Designing an antibody Fv against a UPF0033 domain-containing protein

Target, a UPF0033 domain-containing protein: MTSDQMLDVTGLACPMPIIRTKKKMNDLAEGQVLEIHATDKGAKADLAAWAKSSGHELITQTEEGHVLKFWVRKGS

Starting Fv, numbered sequentially along each chain: VH: EVQLVQSGAEVKKPGASVKVSCKASGYTFSKHITHWVRQAPGQGLEWIGYIYPGAGETTYRRKFQGRVTMTADTSTSTVYMELSSLRSEDTAVYYCARLEFDLASDTLRMYWGQGTLVTVSS VL: DVQVTQSPSSLSASVGDRVTITCRSSQSLDDDYDQPSSSWYLHKPGKAPQLLIYEDDERASGVPDRFSGSGSGTDFTLTISSLQPEDFATYYCQQERKGVYTFGQGTKVEIK

Here is the predicted structure of the unmutated complex.
């Protein structure tokens, strides 16, 4: 999956992945994709809820070893 | 609204241990990190460490490593901080604090306990 | 461990004044890619501390917009654009590096 920017939040616990993702989204334009790497297993539910609440789209996610990867498209 | 209630004041002798509790109530993201901070008389704030209750992961400031243990009981929404081998310089007000992300306002809130005075005297 | 130094240690100002407090951290020799983040707290006697700013420049929930944060690297600033009577307090910066948090020494702000 291609992305416009990447954010590494591995090693961080809730709510820090959401906080850092929210701030990083300010660097993207509408329609661009942020790739996010996390190790907190709760990050999937938290990021999905946050993206929906914020008008973004969680496109897909994968898990490679203990690292979770998320692709979120910036909405309006 | 999240409310943090700490256990009551303690008086201890040097060399003893103290265990302070911090019980959370309210709604929002469960298993958020909880910080412990203290303030000794006439001093500034000092960070002790944090615990992530969901995974039981802890991080402690180096000076407390080996003397502090933080634990959580998620069934009661309670976090504990135990400090051993107490010294007179450990006399302080101890606070727990919990970070929660508020989806409605899209901002961070920090909730604090009322503080627990621990007095270490011979 | 990181050392965090605030300045000034105290100040007096009038209601309506613009107040600026600075926070500087030492750099560790092995922190090539670590980017510290800063937070700012307000603390009044007999009360728990209150978070004002997190992640350098984000305002915490319910914090008035007269409080703002700025800076990067090792130098961070809290600004109060128009000091109010309720802003009499001691202010602390806090820096995070690699999951370890360090408070500055504090800055006491007195309303003149």
């Amino acid at each position: 999956m291609t992305s416009d920017q990447m954010l590494d939040v591995t090693g961080l616990a809730c709510p820090m992945p959401i906080i850092r993702t929210k701030k990083k989204m300010n660097d993207l334009a509408e329609g661009q994709v942020l790739e996010i790497h996390a190790t907190d297993k709760g990050a999937k539910a938290d990021l999905a809820a946050w993206a929906k609440s914020s008008g973004h789209e969680l496109i897909t996610q994968t898990e490679e070893g203990h690292v979770l990867k998320f692709w979120v498209r910036k909405g309006s | 609204e999240v409310q943090l209630v700490q256990s009551g004041a303690e008086v201890k002798k040097p060399g003893a241990s103290v265990k302070v509790s911090c019980k959370a109530s309210g709604y929002t993201f469960s298993k958020h990190i909880t910080h412990w901070v203290r303030q000794a008389p006439g001093q500034g704030l000092e960070w002790i460490g944090y615990i992530y209750p969901g995974a039981g992961e802890t991080t402690y400031r180096r000076k407390f490593q080996g003397r502090v243990t933080m634990t959580a009981d998620t069934s009661t929404s309670t976090v504990y901080m135990e400090l051993s081998s107490l010294r007179s310089e450990d006399t302080a007000v101890y606070y727990c604090a919990r970070l929660e992300f508020d989806l409605a306002s899209d901002t961070l809130r920090m909730y604090w306990g009322q503080g627990t005075l621990v007095t270490v005297s011979s | 461990d990181v050392q965090v130094t605030q300045s000034p240690s105290s100040l007096s100002a009038s209601v309506g004044d613009r107040v600026t407090i600075t926070c500087r951290s030492s750099q560790s020799l092995d922190d090539d890619y670590d980017q510290p983040s800063s937070s700012w707290y307000l603390h009044k006697p007999g009360k728990a501390p209150q978070l004002l700013i997190y992640e350098d420049d984000e305002r915490a929930s319910g914090v008035p917009d007269r409080f703002s944060g700025s800076g990067s690297g090792t130098d961070f600033t809290l600004t109060i654009s128009s000091l109010q009577p309720e802003d009499f307090a001691t202010y602390y910066c806090q820096q995070e590096r690699k999951g370890v948090y360090t408070f500055g020494q504090g800055t006491k702000v007195e309303i003149k």

All structures and binding outcomes described here were computed, and none was measured.

1. The VH I33T+E57Q variant was built from the starting design and was predicted to be the stronger binder. In CDR-H1, I33 had rested against target A13 and shared a backbone hydrogen bond with target C14, whereas T33 only grazed these two and P15. In CDR-H2, E57 had made no lasting contact, and Q57 brushed target G11 and A13. These light contacts did not explain the gain, and neither swap could be credited alone. The pair was carried forward as the current lead.

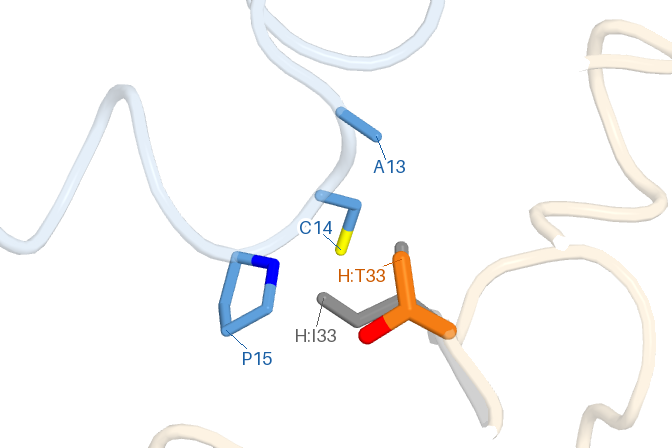
VH I33T with target A13, C14 and P15, showing the old side chain in gray, the new one in orange and target residues in blue. Each close-up shows one of several predicted models, with close polar atoms joined by dashes; some don't hold up in repeat predictions, and the text doesn't count them.

2. With VH L99W, the Fv was expected to bind about as well as the current lead. This CDR-H3 leucine had sat against target P15, and tryptophan reached M16 as well. The extra hydrophobic contact brought no clear benefit, so leucine stayed.

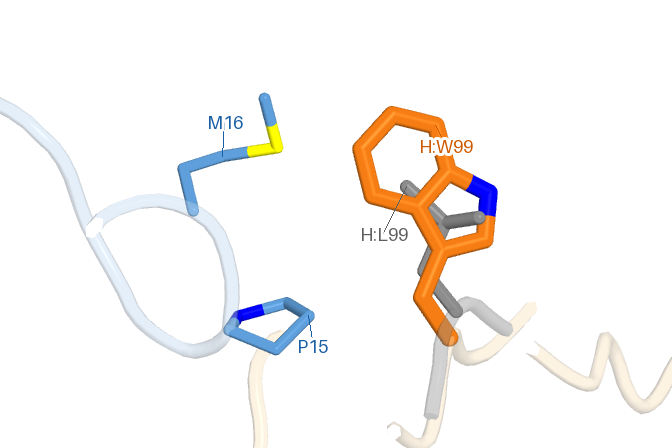
VH L99W beside target P15 and M16.

3. In the modelled complex, the VL Y101D variant bound about as favorably as the current lead. The CDR-L3 tyrosine had only skimmed target M16, and aspartate found no stable partner, so there was probably little to lose. The swap was not kept.

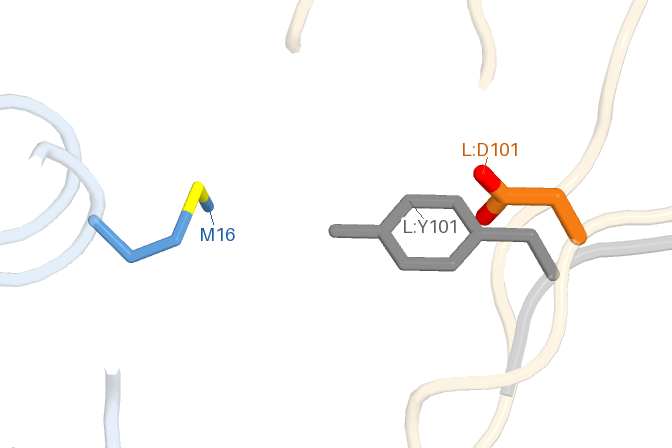
VL Y101D and target M16.

4. The VH Y52L + VL E55W variant came next, and its predicted binding was weaker than the current lead's. In CDR-H2, Y52 had lain against target A13, C14 and D40, hydrogen bonding to D40; leucine retained only A13. In CDR-L2, tryptophan still touched target I19, R20 and K23, but lost E55's salt bridge to R20 and backbone hydrogen bond to K23. VH F101 also let go of target I19, while a few contacts formed elsewhere. Either the smaller VH side chain or the missing VL charge could have been responsible, and both swaps were dropped.

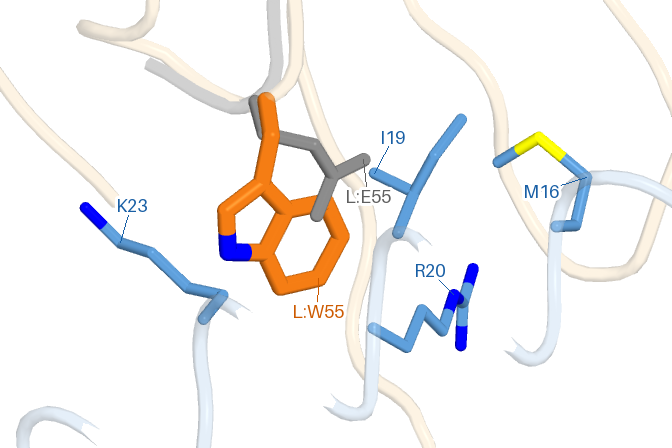
VL E55W among target M16, I19, R20 and K23.

5. The VL E58Y variant gave no predicted gain or loss. This CDR-L2 position traded salt bridges with target K22 and K23 for packing against K23, and VH Y52 lost its hydrogen bond to target D40. Those polar links appeared replaceable, but the current lead stood.

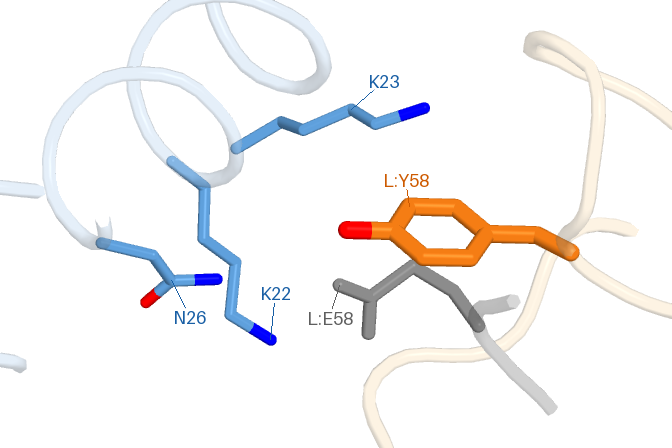
VL E58Y with target K22, K23 and N26.

6. Built from the current lead, the VL Q35E+E58D variant was computed to be neither stronger nor weaker. Position 35 in CDR-L1 had no persistent target contact as either residue. The shorter D58 kept the salt bridge to target K23 but not the one to K22. Neither swap was retained.

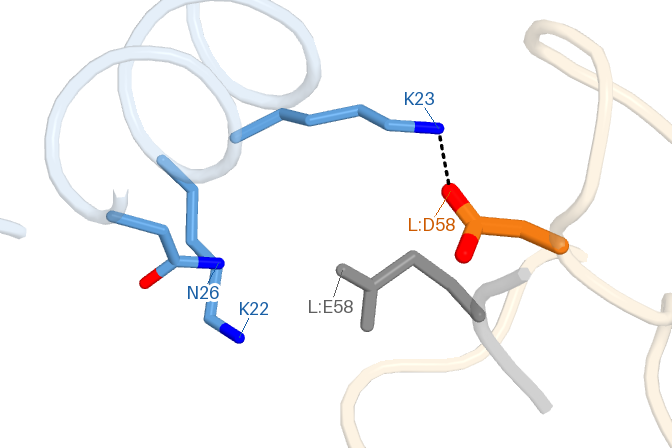
VL E58D, one of the paired swaps, with target K22, K23 and N26.

7. When VL E58D was made alone, the Fv was again expected to bind about equally well. Aspartate once more paired only with target K23, supporting the idea that the bridge to K22 added little. The current lead kept E58.

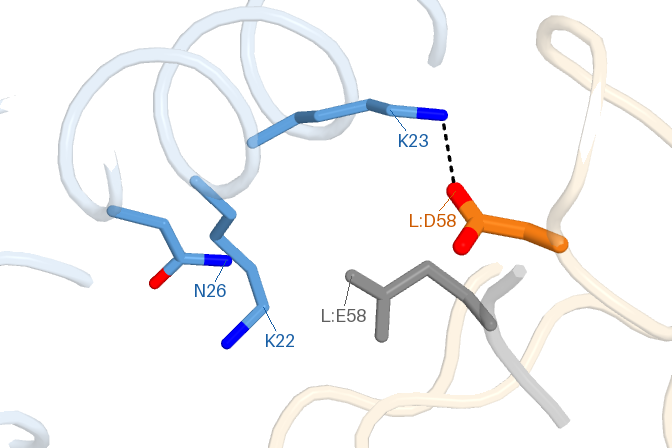
VL E58D beside target K22, K23 and N26.

8. In the modelled complex, the VH T33F+Y52L variant bound less favorably than the current lead and was discarded. F33 settled against target A13, replacing threonine's faint contacts along A13 to P15, while L52 again gave up target C14 and D40. Two weaker variants now shared Y52L, which cast suspicion on losing the aromatic ring, although neither isolated that swap.

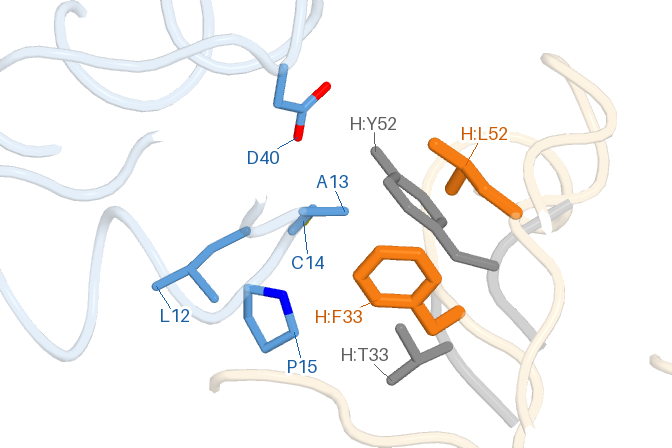
VH T33F+Y52L with target L12, A13, C14, P15 and D40.

9. The VL D34F variant was assessed, and its predicted binding was on par with the current lead's. The CDR-L1 aspartate had not engaged the target steadily, and phenylalanine just reached target T10, probably burying too little surface to matter. It was left out.

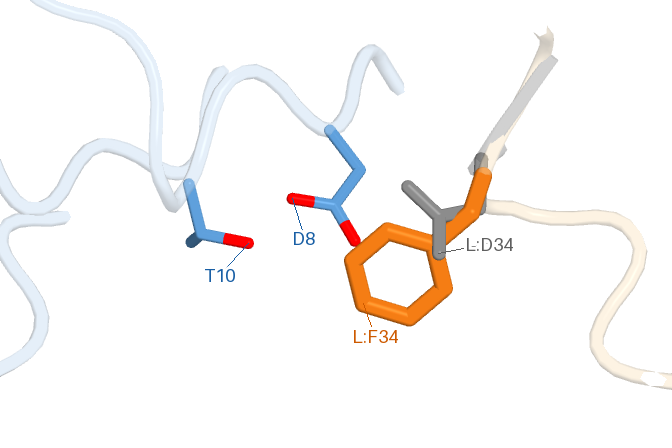
VL D34F with target D8 and T10, the old binder overlaid on the new pose.

10. The VL Y101L variant brought neither gain nor loss in computed binding and was set aside. Leucine, like aspartate earlier, lost the glancing contact with target M16. Similar results from a charged and a hydrophobic replacement suggested that this position contributed little.

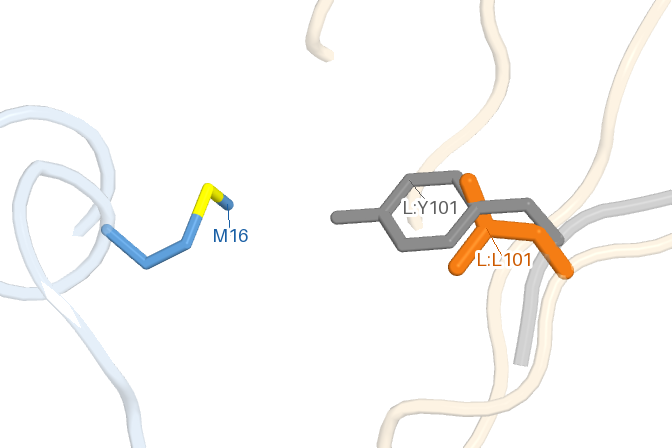
VL Y101L and target M16.

11. The VL E58R variant, made from the current lead, was predicted to be neither the stronger nor the weaker binder. Arginine lost both salt bridges to the target lysines and merely grazed target I19. Elsewhere, VH Y52 released target A13 and D40, while VH Q57 gained a hydrogen bond to the backbone of target T39. Even charge reversal was tolerated, perhaps helped by these shifts, but it was not adopted.

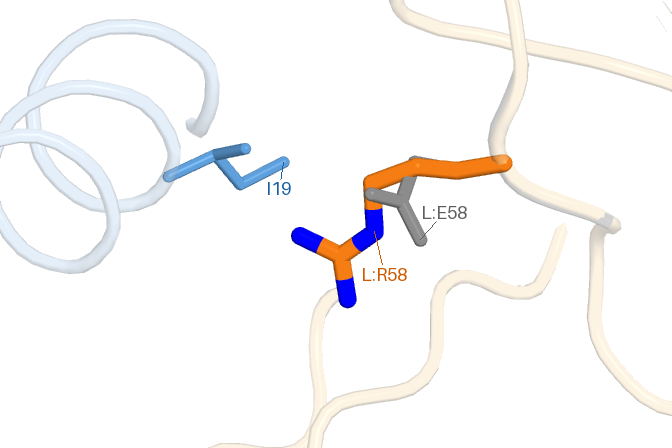
VL E58R with target I19, the old binder overlaid on the new pose.

12. With VH L108W, the Fv was expected to bind far worse than the current lead. The CDR-H3 leucine had nestled against target I19. The variant could not be placed reliably on the target, so its contacts were unknown; plausibly, the indole ring was too bulky for the space. Leucine stayed.

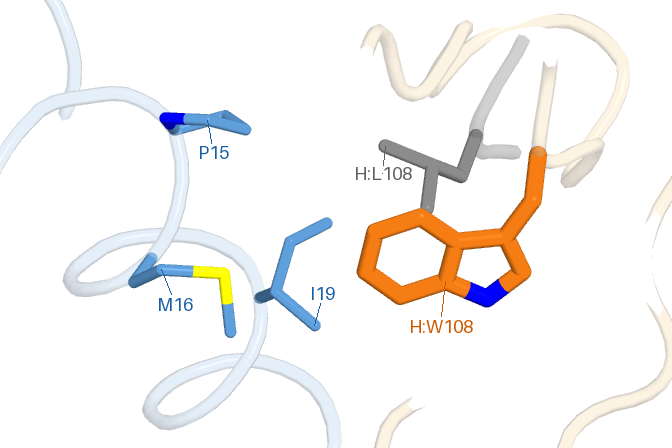
VH L108W with target P15, M16 and I19.

13. In the calculations, the VH Y52F + VL E55R variant bound far less favorably than the current lead and was rejected. No trustworthy arrangement of the complex emerged. Phenylalanine lacked the hydroxyl that Y52 could offer target D40, and arginine put a positive charge where E55 had paired with target R20, near K23. Repulsion seemed the likelier cause, since the D40 hydrogen bond had vanished harmlessly in other variants, but the swaps were not tested separately.

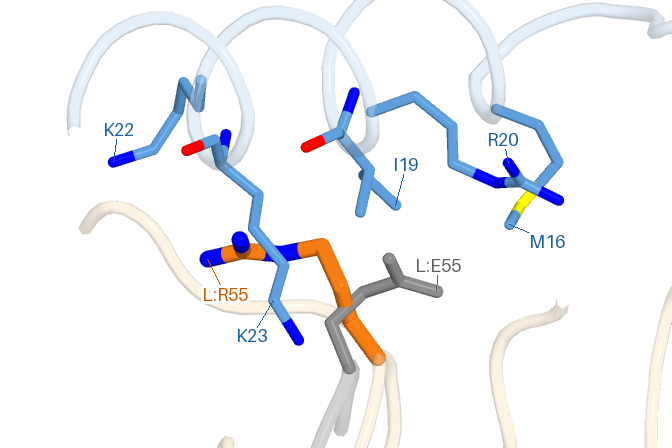
VL E55R with target M16, I19, R20, K22 and K23.

14. For the VH F101L variant, predicted binding was weaker than that of the current lead. This CDR-H3 phenylalanine had spanned target P15, I18, I19, K22 and W50, whereas leucine reached only I18. Hydrophobicity alone was apparently not enough, and the patch seemed to need the breadth of a ring. F101 was retained.

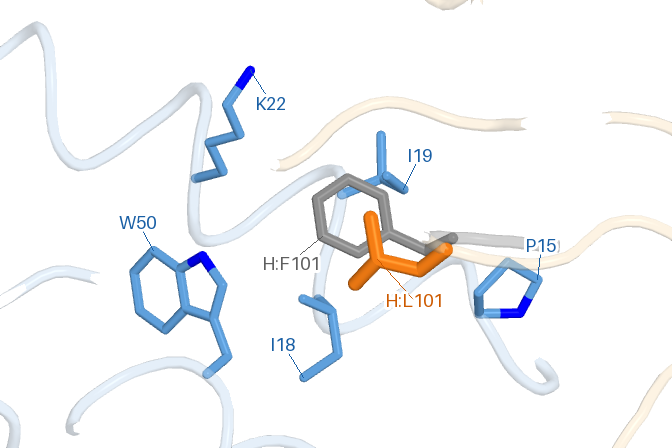
VH F101L among target P15, I18, I19, K22 and W50.

15. The VH Y50W variant was a keeper, predicted to bind better. The CDR-H2 tyrosine had made no lasting contact, but the larger tryptophan reached target A13. VH Y52 gave up target A13 and D40, while new hydrogen bonds involving backbone atoms joined VH Q57 to target T39 and VL Q35 to target R20. VL E55 also met target M16. The longer reach, the surrounding adjustments or both may have helped. This variant became the current lead.

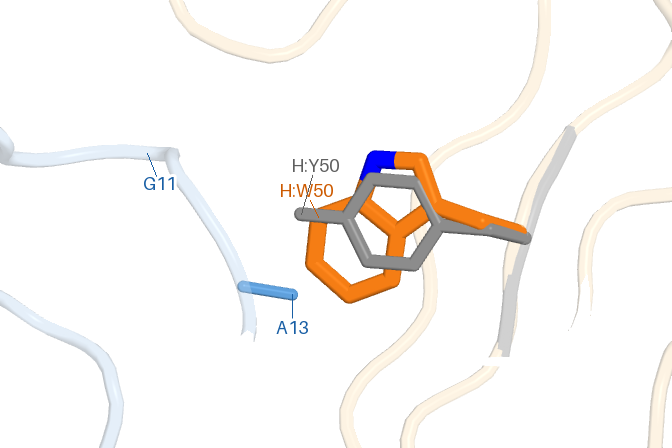
VH Y50W with target G11 and A13, the old binder overlaid on the new pose.

16. The VL E96D variant was built from that new lead and was predicted to be the stronger binder. In CDR-L3, E96 had formed a salt bridge with target R20, which the shorter aspartate exchanged for faint contacts with target L12 and M16. VL K98 gained a hydrogen bond to target T10, and VL E55 lost its backbone hydrogen bond to target K23. The contacts of D96 itself did not explain the gain, though shortening it may have let the loop settle better. The swap was kept.

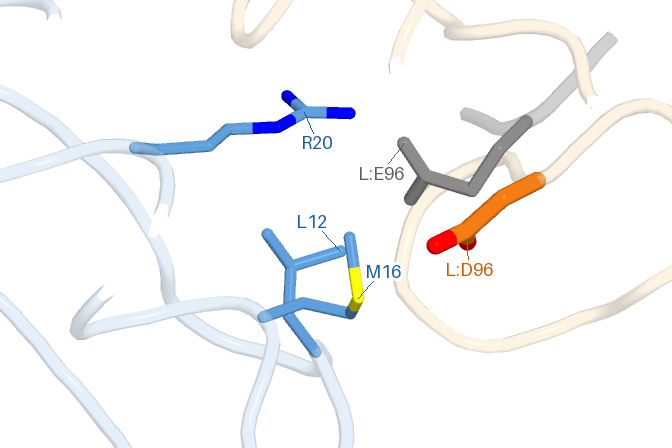
VL E96D with target L12, M16 and R20.

The best design carried VH I33T+Y50W+E57Q and VL E96D. It had a confidently modelled interface and was predicted to bind far better than the starting Fv.

Final sequence: VH: EVQLVQSGAEVKKPGASVKVSCKASGYTFSKHTTHWVRQAPGQGLEWIGWIYPGAGQTTYRRKFQGRVTMTADTSTSTVYMELSSLRSEDTAVYYCARLEFDLASDTLRMYWGQGTLVTVSS VL: DVQVTQSPSSLSASVGDRVTITCRSSQSLDDDYDQPSSSWYLHKPGKAPQLLIYEDDERASGVPDRFSGSGSGTDFTLTISSLQPEDFATYYCQQDRKGVYTFGQGTKVEIK

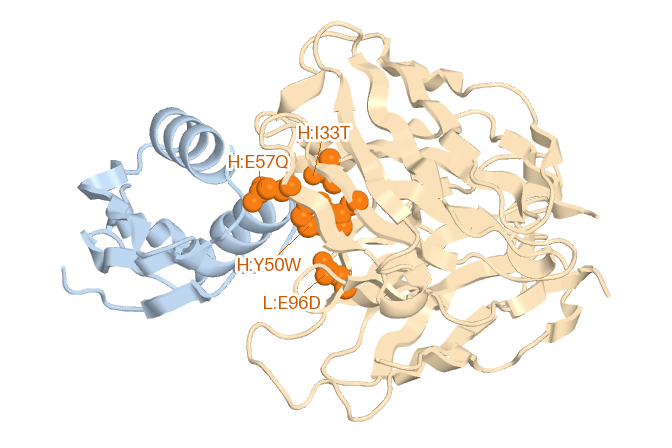
The whole final complex, with the target in pale blue, the binder in pale orange and the side chains that differ from the start as orange spheres.

The predictions favored a binder that covered the target's hydrophobic stretch from A13 to I19 with side chains of fitting size. That meant a broad aromatic ring at VH 101, tryptophan at VH 50, probably an aromatic residue at VH 52, and leucine rather than tryptophan at VH 108. Leucine sufficed at VH 99, and VH L103 lay against target I18 and W50. Polar T33 and Q57 in VH were favored as a pair, and both hydrogen bonded to the target backbone in the final model.

Facing the target's basic R20, K22 and K23, the predictions favored keeping an acid at VL 55, although that evidence came from paired swaps. VH D106 and VL D57 formed salt bridges to target K22 and K23, and VL K98 to target D8, but none of these was varied. Not every salt bridge mattered: VL 58 tolerated even a positive charge, and VL 96 did better as an aspartate without its bridge.

The changes to avoid were added bulk at VH 108, a smaller side chain at VH 101, and replacing VH Y52 and VL E55 together. The swaps tried at the fringe, at VL 34 and VL 101, offered no predicted benefit.